# Side-chain changes in a nanobody against a Paracoccus sulfuroxidans DUF7296 protein

## The starting design and its contacts

The starting design is a 112-residue nanobody (VHH), modelled against a DUF7296 domain-containing protein from Paracoccus sulfuroxidans. All structures and binding effects described here come from computation, and none is an experimental finding.

Target sequence: MMFYTFNQNNTGGAFDLTEALTHFVIVEAESADEANAKLIALGGYFDGCSIGRDCWCCGDRWYPAREGEGSDAPEVYDRHPRDYDAGEYSKRWMPAGKEIVVHHEGKPAEWF

Starting design: EVQLVESGGGLVQAGGSLRLSCVASGITFSLDTMAWYRQPPGNERDWVATIYKDVPVYADSVKGRFTVSRDNAKNTLYLQMNSLEPEDTATYYCWDYRERIWGQGTLVTVSS

The two are predicted to dock like this:
Amino acid sequence: MMFYTFNQNNTGGAFDLTEALTHFVIVEAESADEANAKLIALGGYFDGCSIGRDCWCCGDRWYPAREGEGSDAPEVYDRHPRDYDAGEYSKRWMPAGKEIVVHHEGKPAEWF
Amino acid sequence: EVQLVESGGGLVQAGGSLRLSCVASGITFSLDTMAWYRQPPGNERDWVATIYKDVPVYADSVKGRFTVSRDNAKNTLYLQMNSLEPEDTATYYCWDYRERIWGQGTLVTVSS
């Protein structure tokens, strides 16, 4: 199992926030293809411009993970989510403790 | 107009098997990303499985018992349900992520 990070673009000037989807969404999976399927199951989507969900001028909200992009631990910009100060990221876009979500295999999700 | 029509539901004894079908009709499109949901009587609609391209992911409650597959030449999504339990009783719906549409549902009843 590896961890795959999806960095959501703020297409249209906002993030698409749910309990399962934050600015950075990390999923534990056996492969990039499985990670991509898991993001879809959580409410994400790919090819947003092509399917009419995202603006072509802003680009796709989500991009699929590629093989080789997995890490042994949850990471955002090469740091574990626990190592960031609360609200260190785009505070004006999200409530504190909703910047990063880690979806574990067989364990409850964690928010940072 | 795109429509999804589920079929194959019915009454089955616990331990039995059923195969559900979901036929897409209307504008030709890729069925790269589709899902099965189910709604038990008197409850909310629950996620069952998602297929992204050819990679399936399953809810924990159905792993090892249910298999999703598809036949793109027939615009059909399948759900093979084995080792059925009374808790699997529900109306089953297919969902197309691209068009964001539901089918009408097919009822599965599993008796003890």

Residues are numbered sequentially along each chain, without an antibody numbering scheme. The binder's CDR2 lies along a target helix: Val55 meets target Asp33 and Glu34, Val57 meets target Ala37 and Lys38, and Tyr52 covers target Asn36, Ala37, Ile40 and Phe46. Target Ile40 also touches the binder's Thr33 in CDR1, Thr50 in CDR2 and Tyr97 in CDR3, the last of which hydrogen-bonds to its backbone.

Further along CDR3, Arg98 rests on target Ile51, and Arg100 lies against the like-charged target Arg53. In the framework, Trp47 touches target Ala41, while Lys63 forms a salt bridge with target Glu105, which is also near the binder's Asp60.

Each trial alters the best design so far, called the parent, and is compared with it.

## CDR1, CDR3 and neighbouring contacts

Trial 1 makes the CDR1 change D32E, and predicted binding is essentially unchanged. Neither aspartate nor the longer glutamate holds a steady contact with the target, so the extra reach seems to find no partner. The starting design remains the parent.

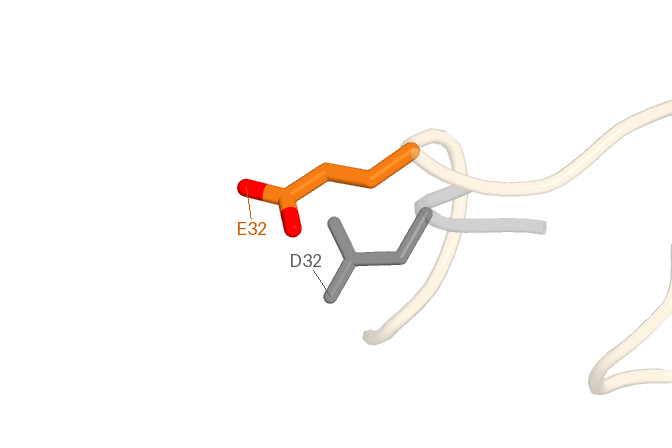
D32E in close-up, with the old side chain gray and the new one orange; target residues, blue in these views, are too distant to be drawn here. Only one of the repeated predictions is pictured each time, with dashes for its possible hydrogen bonds; the discussion ignores those that don't recur across predictions.

Trial 2 introduces Y97W in CDR3, which is predicted to impair binding. The binder's Tyr97 lies against target Ile40 and hydrogen-bonds to its backbone, whereas the tryptophan variant cannot be placed reliably. A larger ring without the hydroxyl may fit this spot poorly.

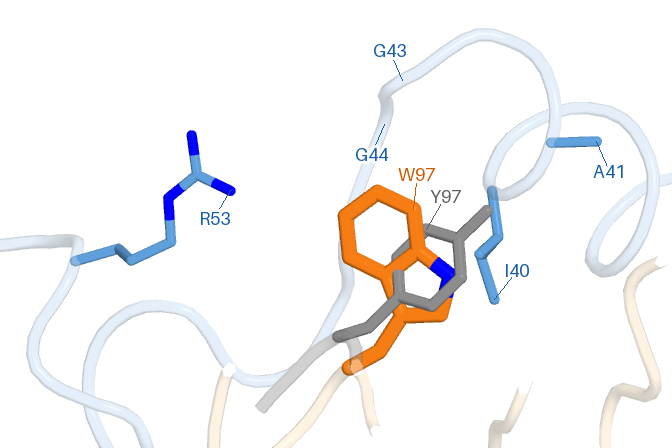
Y97W with target Ile40, Ala41, Gly43, Gly44 and Arg53.

In trial 3, V55M and R98A together are predicted to destabilize the complex severely. They replace the binder's compact valine at target Asp33 and Glu34 with a long, flexible side chain, and remove most of the arginine that rests on target Ile51. No dependable pose emerges, and the loss cannot be assigned to either change.

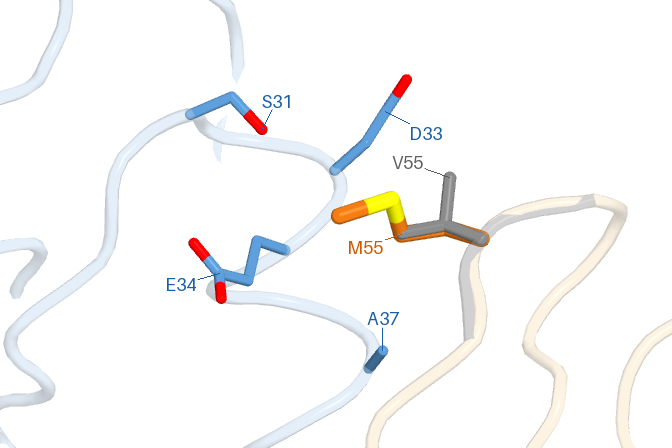
V55M with target Ser31, Asp33, Glu34 and Ala37.

Trial 4 tests R98G alone, and the variant is less likely to bind, by the model. Glycine has no side chain to lay against target Ile51, and that contact disappears. The lost packing is a plausible cause, although glycine may also loosen CDR3.

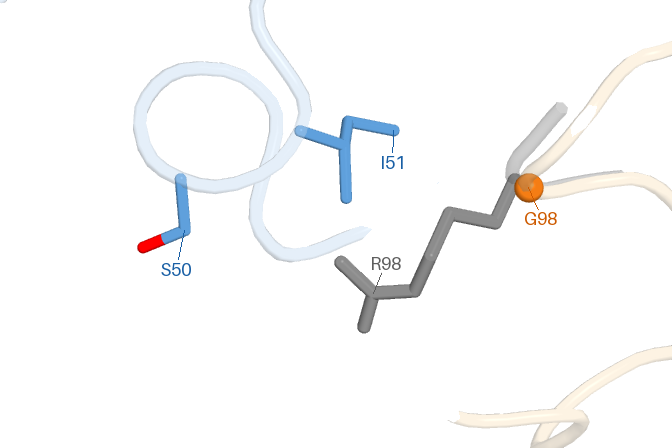
R98G with target Ser50 and Ile51.

Trial 5 combines T33R with Y97F and is predicted to bind far more weakly. Both binder positions touch target Ile40 in the parent, and the variant has no reliable placement. A long, charged arginine may sit badly beside that nonpolar residue, and phenylalanine lacks tyrosine's hydrogen-bonding hydroxyl, but the trial does not separate these effects.

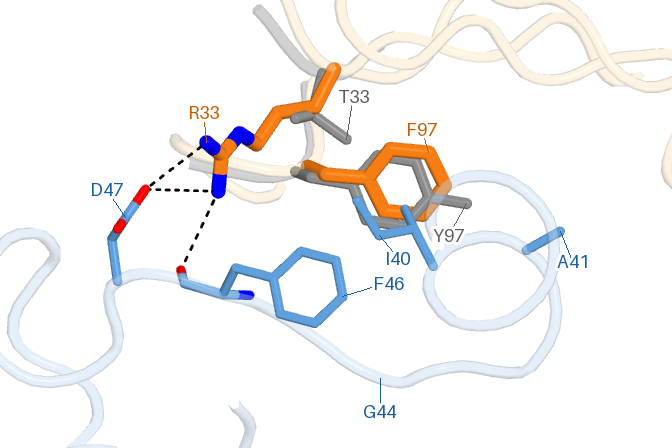
T33R and Y97F with target Ile40, Ala41, Gly44, Phe46 and Asp47.

With Y97M, trial 6 is predicted to bind more weakly than the parent. Methionine keeps the contact with target Ile40 and reaches target Tyr45, but the backbone hydrogen bond is gone. Taken with the tryptophan result, this suggests that nonpolar bulk alone does not replace tyrosine's shape and hydroxyl. None of the changes so far is kept.

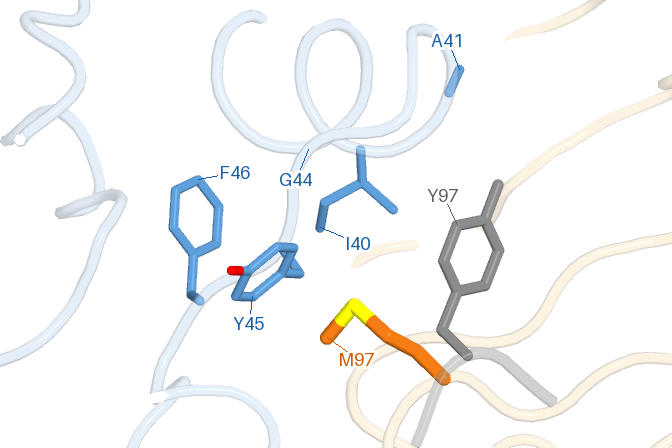
Y97M with target Ile40, Ala41, Gly44, Tyr45 and Phe46.

## The helix face and the flanking CDR3 contacts

Trial 7 makes the CDR2 change T50L, which is predicted to improve binding. Threonine touches only target Ile40, while leucine spans target Ala37, Ile40 and Ala41, and the binder's Tyr52 gains a contact with target Asp33. Leucine probably covers this nonpolar face of the helix more fully. The variant becomes the parent.

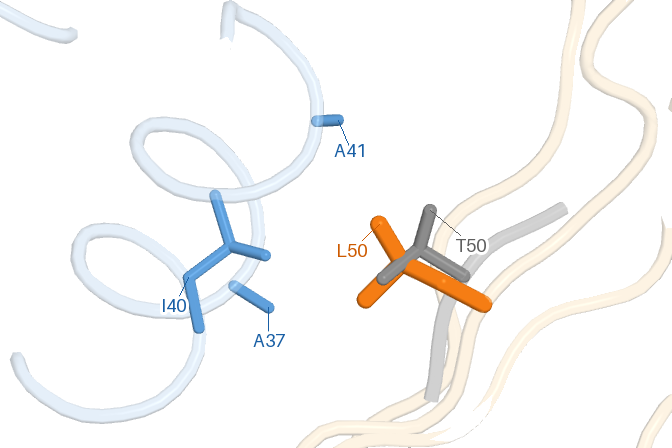
T50L with target Ala37, Ile40 and Ala41.

Trial 8 pairs L50Y with R98L, and the model finds binding much less likely. The parent's Leu50 sits on target Ala37, Ile40 and Ala41 and its Arg98 on target Ile51, but the variant gives no trustworthy pose. Tyrosine may be too large for the space against the helix, though the loss of arginine could also contribute.

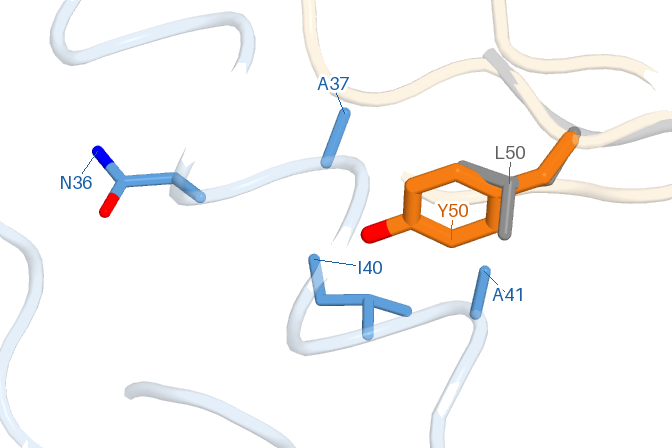
L50Y, with the variant laid onto the earlier design's pose, beside target Asn36, Ala37, Ile40 and Ala41.

In trial 9, Y52Q is predicted to impair binding severely. The binder's Tyr52 lies across target Asp33, Asn36, Ala37, Ile40 and Phe46, and with glutamine the model no longer settles on a pose. A flexible, polar side chain probably cannot replace the broad ring that links the helix to the adjoining loop.

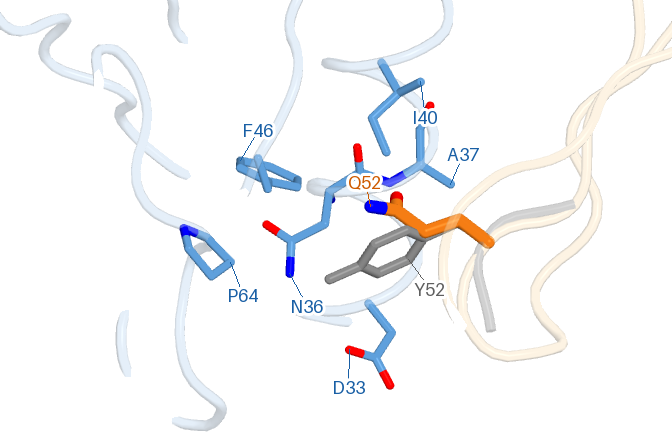
Y52Q, with the variant laid onto the earlier design's pose, beside target Asp33, Asn36, Ala37, Ile40, Phe46 and Pro64.

Trial 10 makes L50Y and V57L, a pair predicted to destabilize the complex greatly. Both enlarge binder side chains that touch target Ala37, with Val57 also meeting target Lys38, and the resulting placement is uncertain. Crowding against the helix would fit both trials containing L50Y, but neither isolates that change.

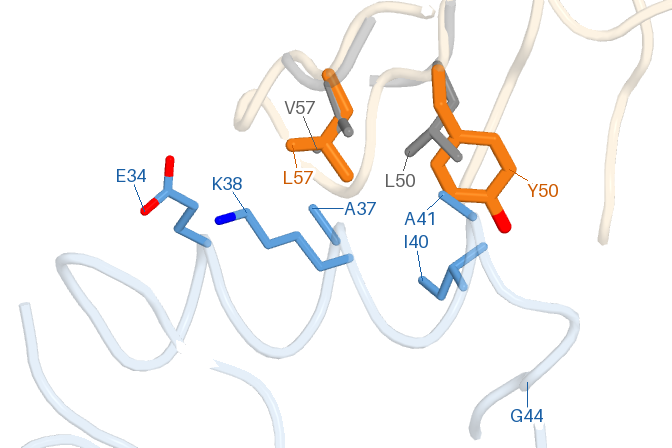
L50Y and V57L, with the variant laid onto the earlier design's pose, beside target Glu34, Ala37, Lys38, Ile40, Ala41 and Gly44.

Y97D and R98V, made together in trial 11, give a design predicted to bind more weakly. Aspartate only grazes target Ile40, valine scarcely reaches target Ile51, and the binder's Tyr52 loses target Asp33. Both replacements appear too short to maintain the parent's packing, though their separate costs are unknown.

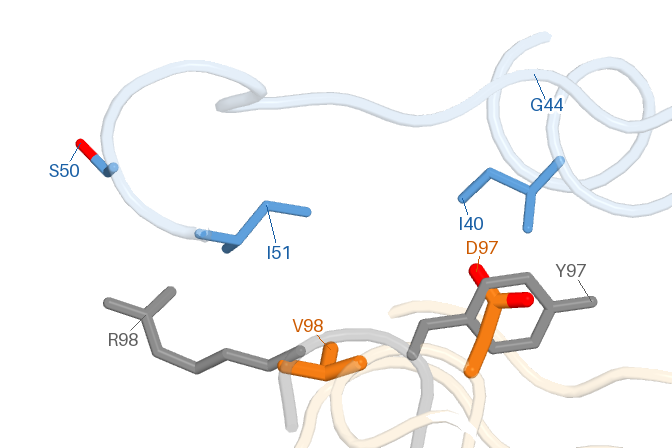
Y97D and R98V with target Ile40, Gly44, Ser50 and Ile51.

Trial 12 introduces V57F and is far less likely to bind, by the model. Phenylalanine keeps target Ala37 but trades target Lys38 for Asp33 and Glu34, which the binder's Val55 no longer touches. The binder's Tyr52 also loses target Phe46. Elsewhere, its Tyr97 gains contact with target Tyr45 and a hydrogen bond to the backbone of target Phe46, and its Asp60 bonds to the backbone of target Gly106. These gains apparently do not offset the disruption of CDR2 packing by the larger ring.

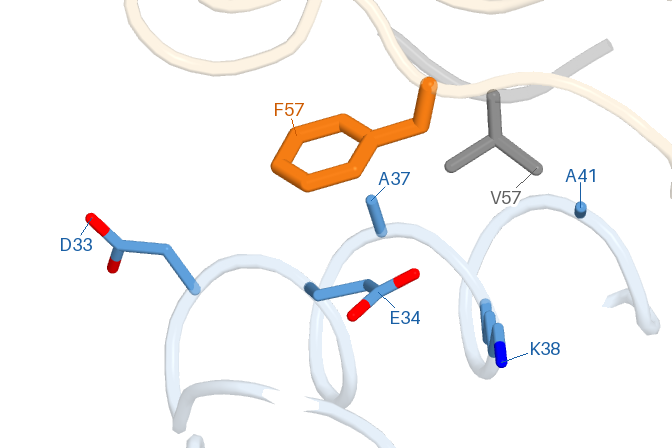
V57F with target Asp33, Glu34, Ala37, Lys38 and Ala41.

For R98K in trial 13, the model predicts no appreciable difference in binding. Lysine makes only marginal contact with target Ile51, so close packing there seems dispensable. Set beside the glycine result, this suggests that a long, positively charged side chain may be enough. Arginine is retained.

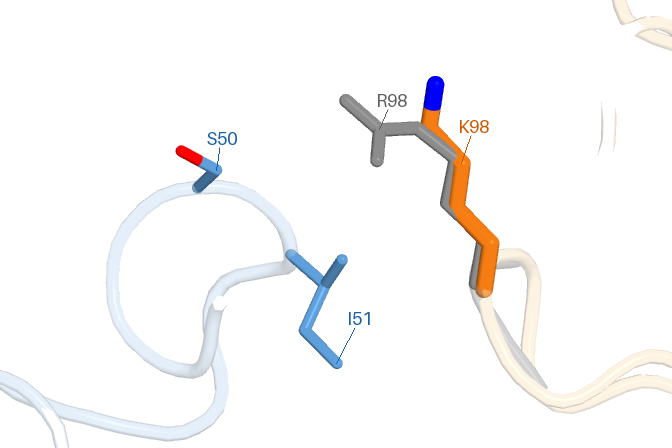
R98K with target Ser50 and Ile51.

Trial 14 combines L50P with Y52F and is predicted to bind much more weakly. Both positions lie on target Ala37 and Ile40 in the parent, and the variant cannot be positioned with confidence. Proline may distort the binder's strand, while phenylalanine keeps the ring but drops the hydroxyl; either could matter. The T50L design remains the parent.

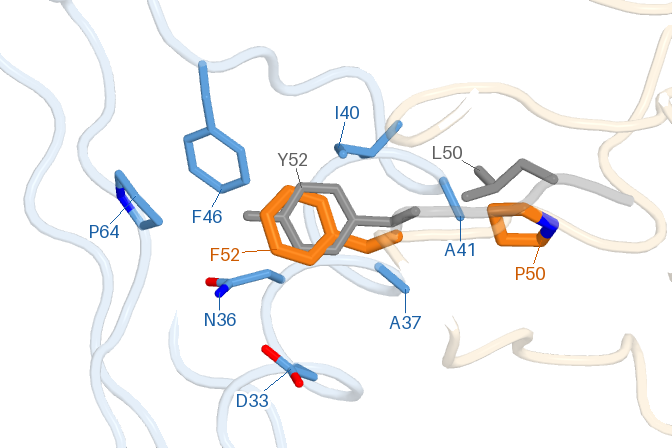
L50P and Y52F with target Asp33, Asn36, Ala37, Ile40, Ala41, Phe46 and Pro64.

## CDR1 and the CDR2 turn

Trial 15 makes T33Y and V55I, which together are predicted to stabilize the complex. The binder's new Tyr33 keeps the contact with target Ile40 and adds a hydrogen bond to the backbone of target Phe46. Its Ile55 keeps target Asp33 and Glu34 and extends to Ala37, while its Tyr52 loses target Asp33. Either the new hydrogen bond or the fuller packing could explain the gain, and both changes pass into the new parent.

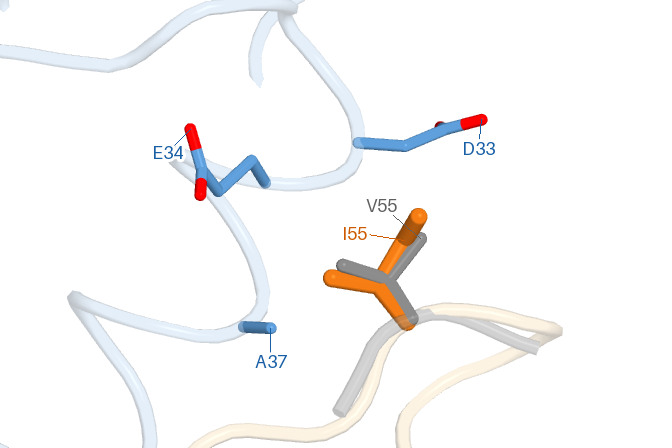
V55I with target Asp33, Glu34 and Ala37.

In trial 16, L50T and D54T are predicted to improve binding. Restoring threonine at binder position 50 leaves only its contact with target Ile40, and position 54 has no steady contact before or after. The binder's Tyr52 leaves target Asn36 to lie against and hydrogen-bond with target Asp47, its Tyr33 moves from target Ile40 to Ile51, and its Trp47 loses target Ala41.

The smaller threonine may permit this arrangement, or removing a negative charge may suit the acidic target surface; the trial cannot distinguish the two. Leucine's earlier advantage may therefore depend on its neighbours. This variant becomes the parent.

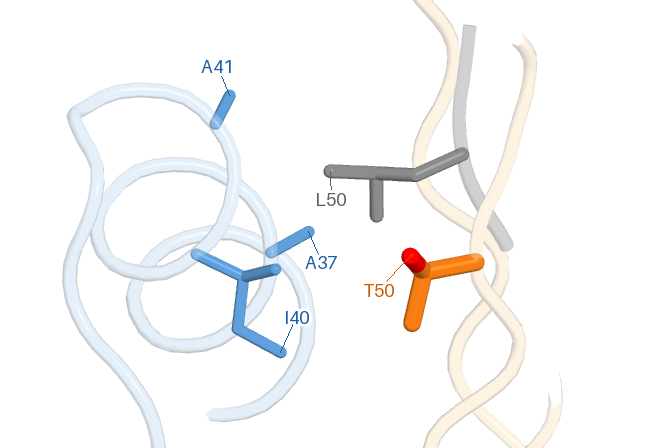
L50T with target Ala37, Ile40 and Ala41.

Trial 17 introduces P56V, which is predicted to destabilize the complex. Proline just brushes target Ala37, and valine makes no steady contact, yet the pose shifts. The binder's Tyr33 returns from target Ile51 to Ile40, its Tyr52 gives up target Asp47 for Asn36, and its Trp47 regains target Ala41. Proline probably acts by holding CDR2 in shape.

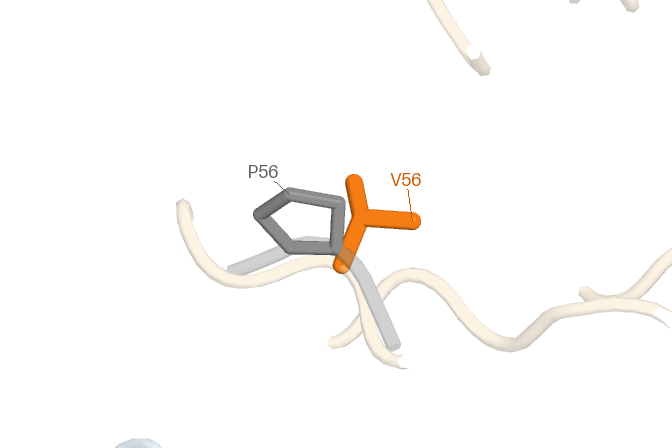
P56V, with the old binder laid onto the new pose and no target residue near enough to be drawn.

With I55A, trial 18 is predicted to bind far more weakly. Isoleucine lies on target Asp33 and Ala37, whereas alanine touches Asp33 and Glu34. The pose shifts with the same exchange of contacts as in trial 17, including loss of the hydrogen bond from the binder's Tyr52 to target Asp47. The larger branched side chain appears to brace CDR2 against the helix.

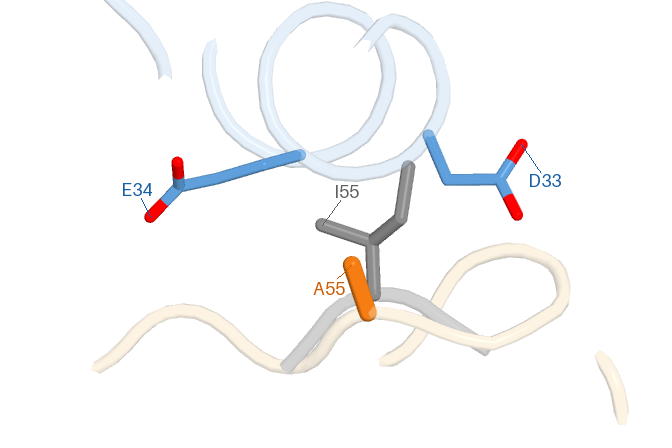
I55A, with the old binder laid onto the new pose, beside target Asp33 and Glu34.

Trial 19 combines I55A with the CDR3 change E99N, and the model again finds binding much less likely. Alanine retains target Asp33 but loses Ala37, and binder position 99 makes no steady contact in either form. The binder's Thr54 gains a hydrogen bond to target Asp33, but its Val57 loses target Ile40 and Ala41, and its Tyr97 loses target Ile51. Given trial 18, I55A is probably sufficient to explain the decline. The parent stands.

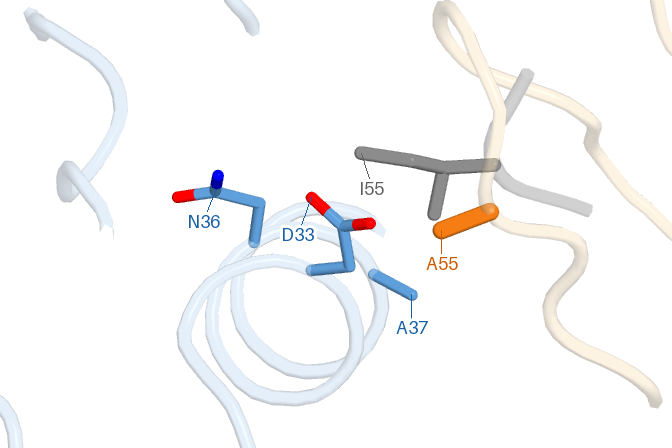
I55A with target Asp33, Asn36 and Ala37.

## The whole interface

The best design is that of trial 16, which carries T33Y, D54T and V55I, with position 50 back at its original threonine. It is predicted to bind far more tightly than the starting design, although confidence in its modelled interface is only moderate.

Final design: EVQLVESGGGLVQAGGSLRLSCVASGITFSLDYMAWYRQPPGNERDWVATIYKTIPVYADSVKGRFTVSRDNAKNTLYLQMNSLEPEDTATYYCWDYRERIWGQGTLVTVSS

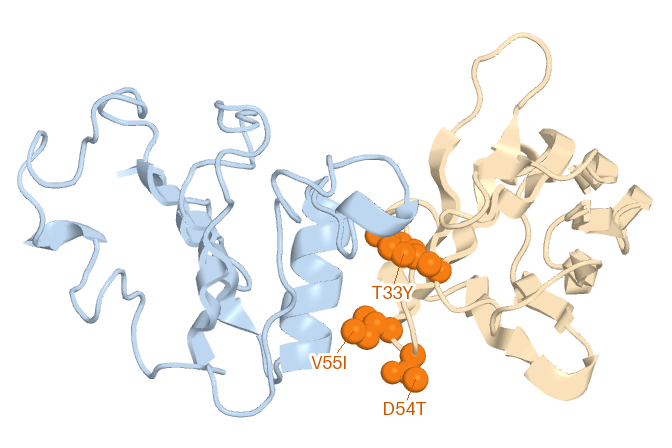
The whole final complex, with the target pale blue, the binder pale orange and side chains that differ from the start as orange spheres.

On the target helix, the predictions favor compact, branched side chains. The binder's Ile55 covers target Asp33 and Ala37, its Val57 covers target Ala37, Ile40 and Ala41, and its Thr50 touches target Ile40. Leucine at binder position 50 is also favored in an earlier setting. Pro56 appears to support the shape of CDR2, and Thr54 accompanies a predicted gain without making a steady contact.

At the adjoining target loop and short helix, the predictions favor tyrosines, which offer both a flat ring and a hydroxyl. The binder's Tyr52 lies on target Ile40, Phe46 and Asp47 and hydrogen-bonds to Asp47. Its Tyr33, introduced together with Ile55, bonds to the backbone of target Phe46 and joins Tyr97 against target Ile51. Binder position 98 appears to suit a long, basic side chain: Arg98 forms a salt bridge with target Asp47 and a hydrogen bond to target Ser50, while the nearby Arg100 touches target Gly52.

The predictions argue against glutamine at binder position 52, alanine at 55, valine at 56, phenylalanine at 57, tryptophan or methionine at 97, and glycine at 98. Tyrosine and proline at 50 are also suspect, though they are tested only alongside other changes. Overall, the model favors a close fit to the helix without overfilling it, supported by hydrogen bonds to the loop at target Phe46 and Asp47.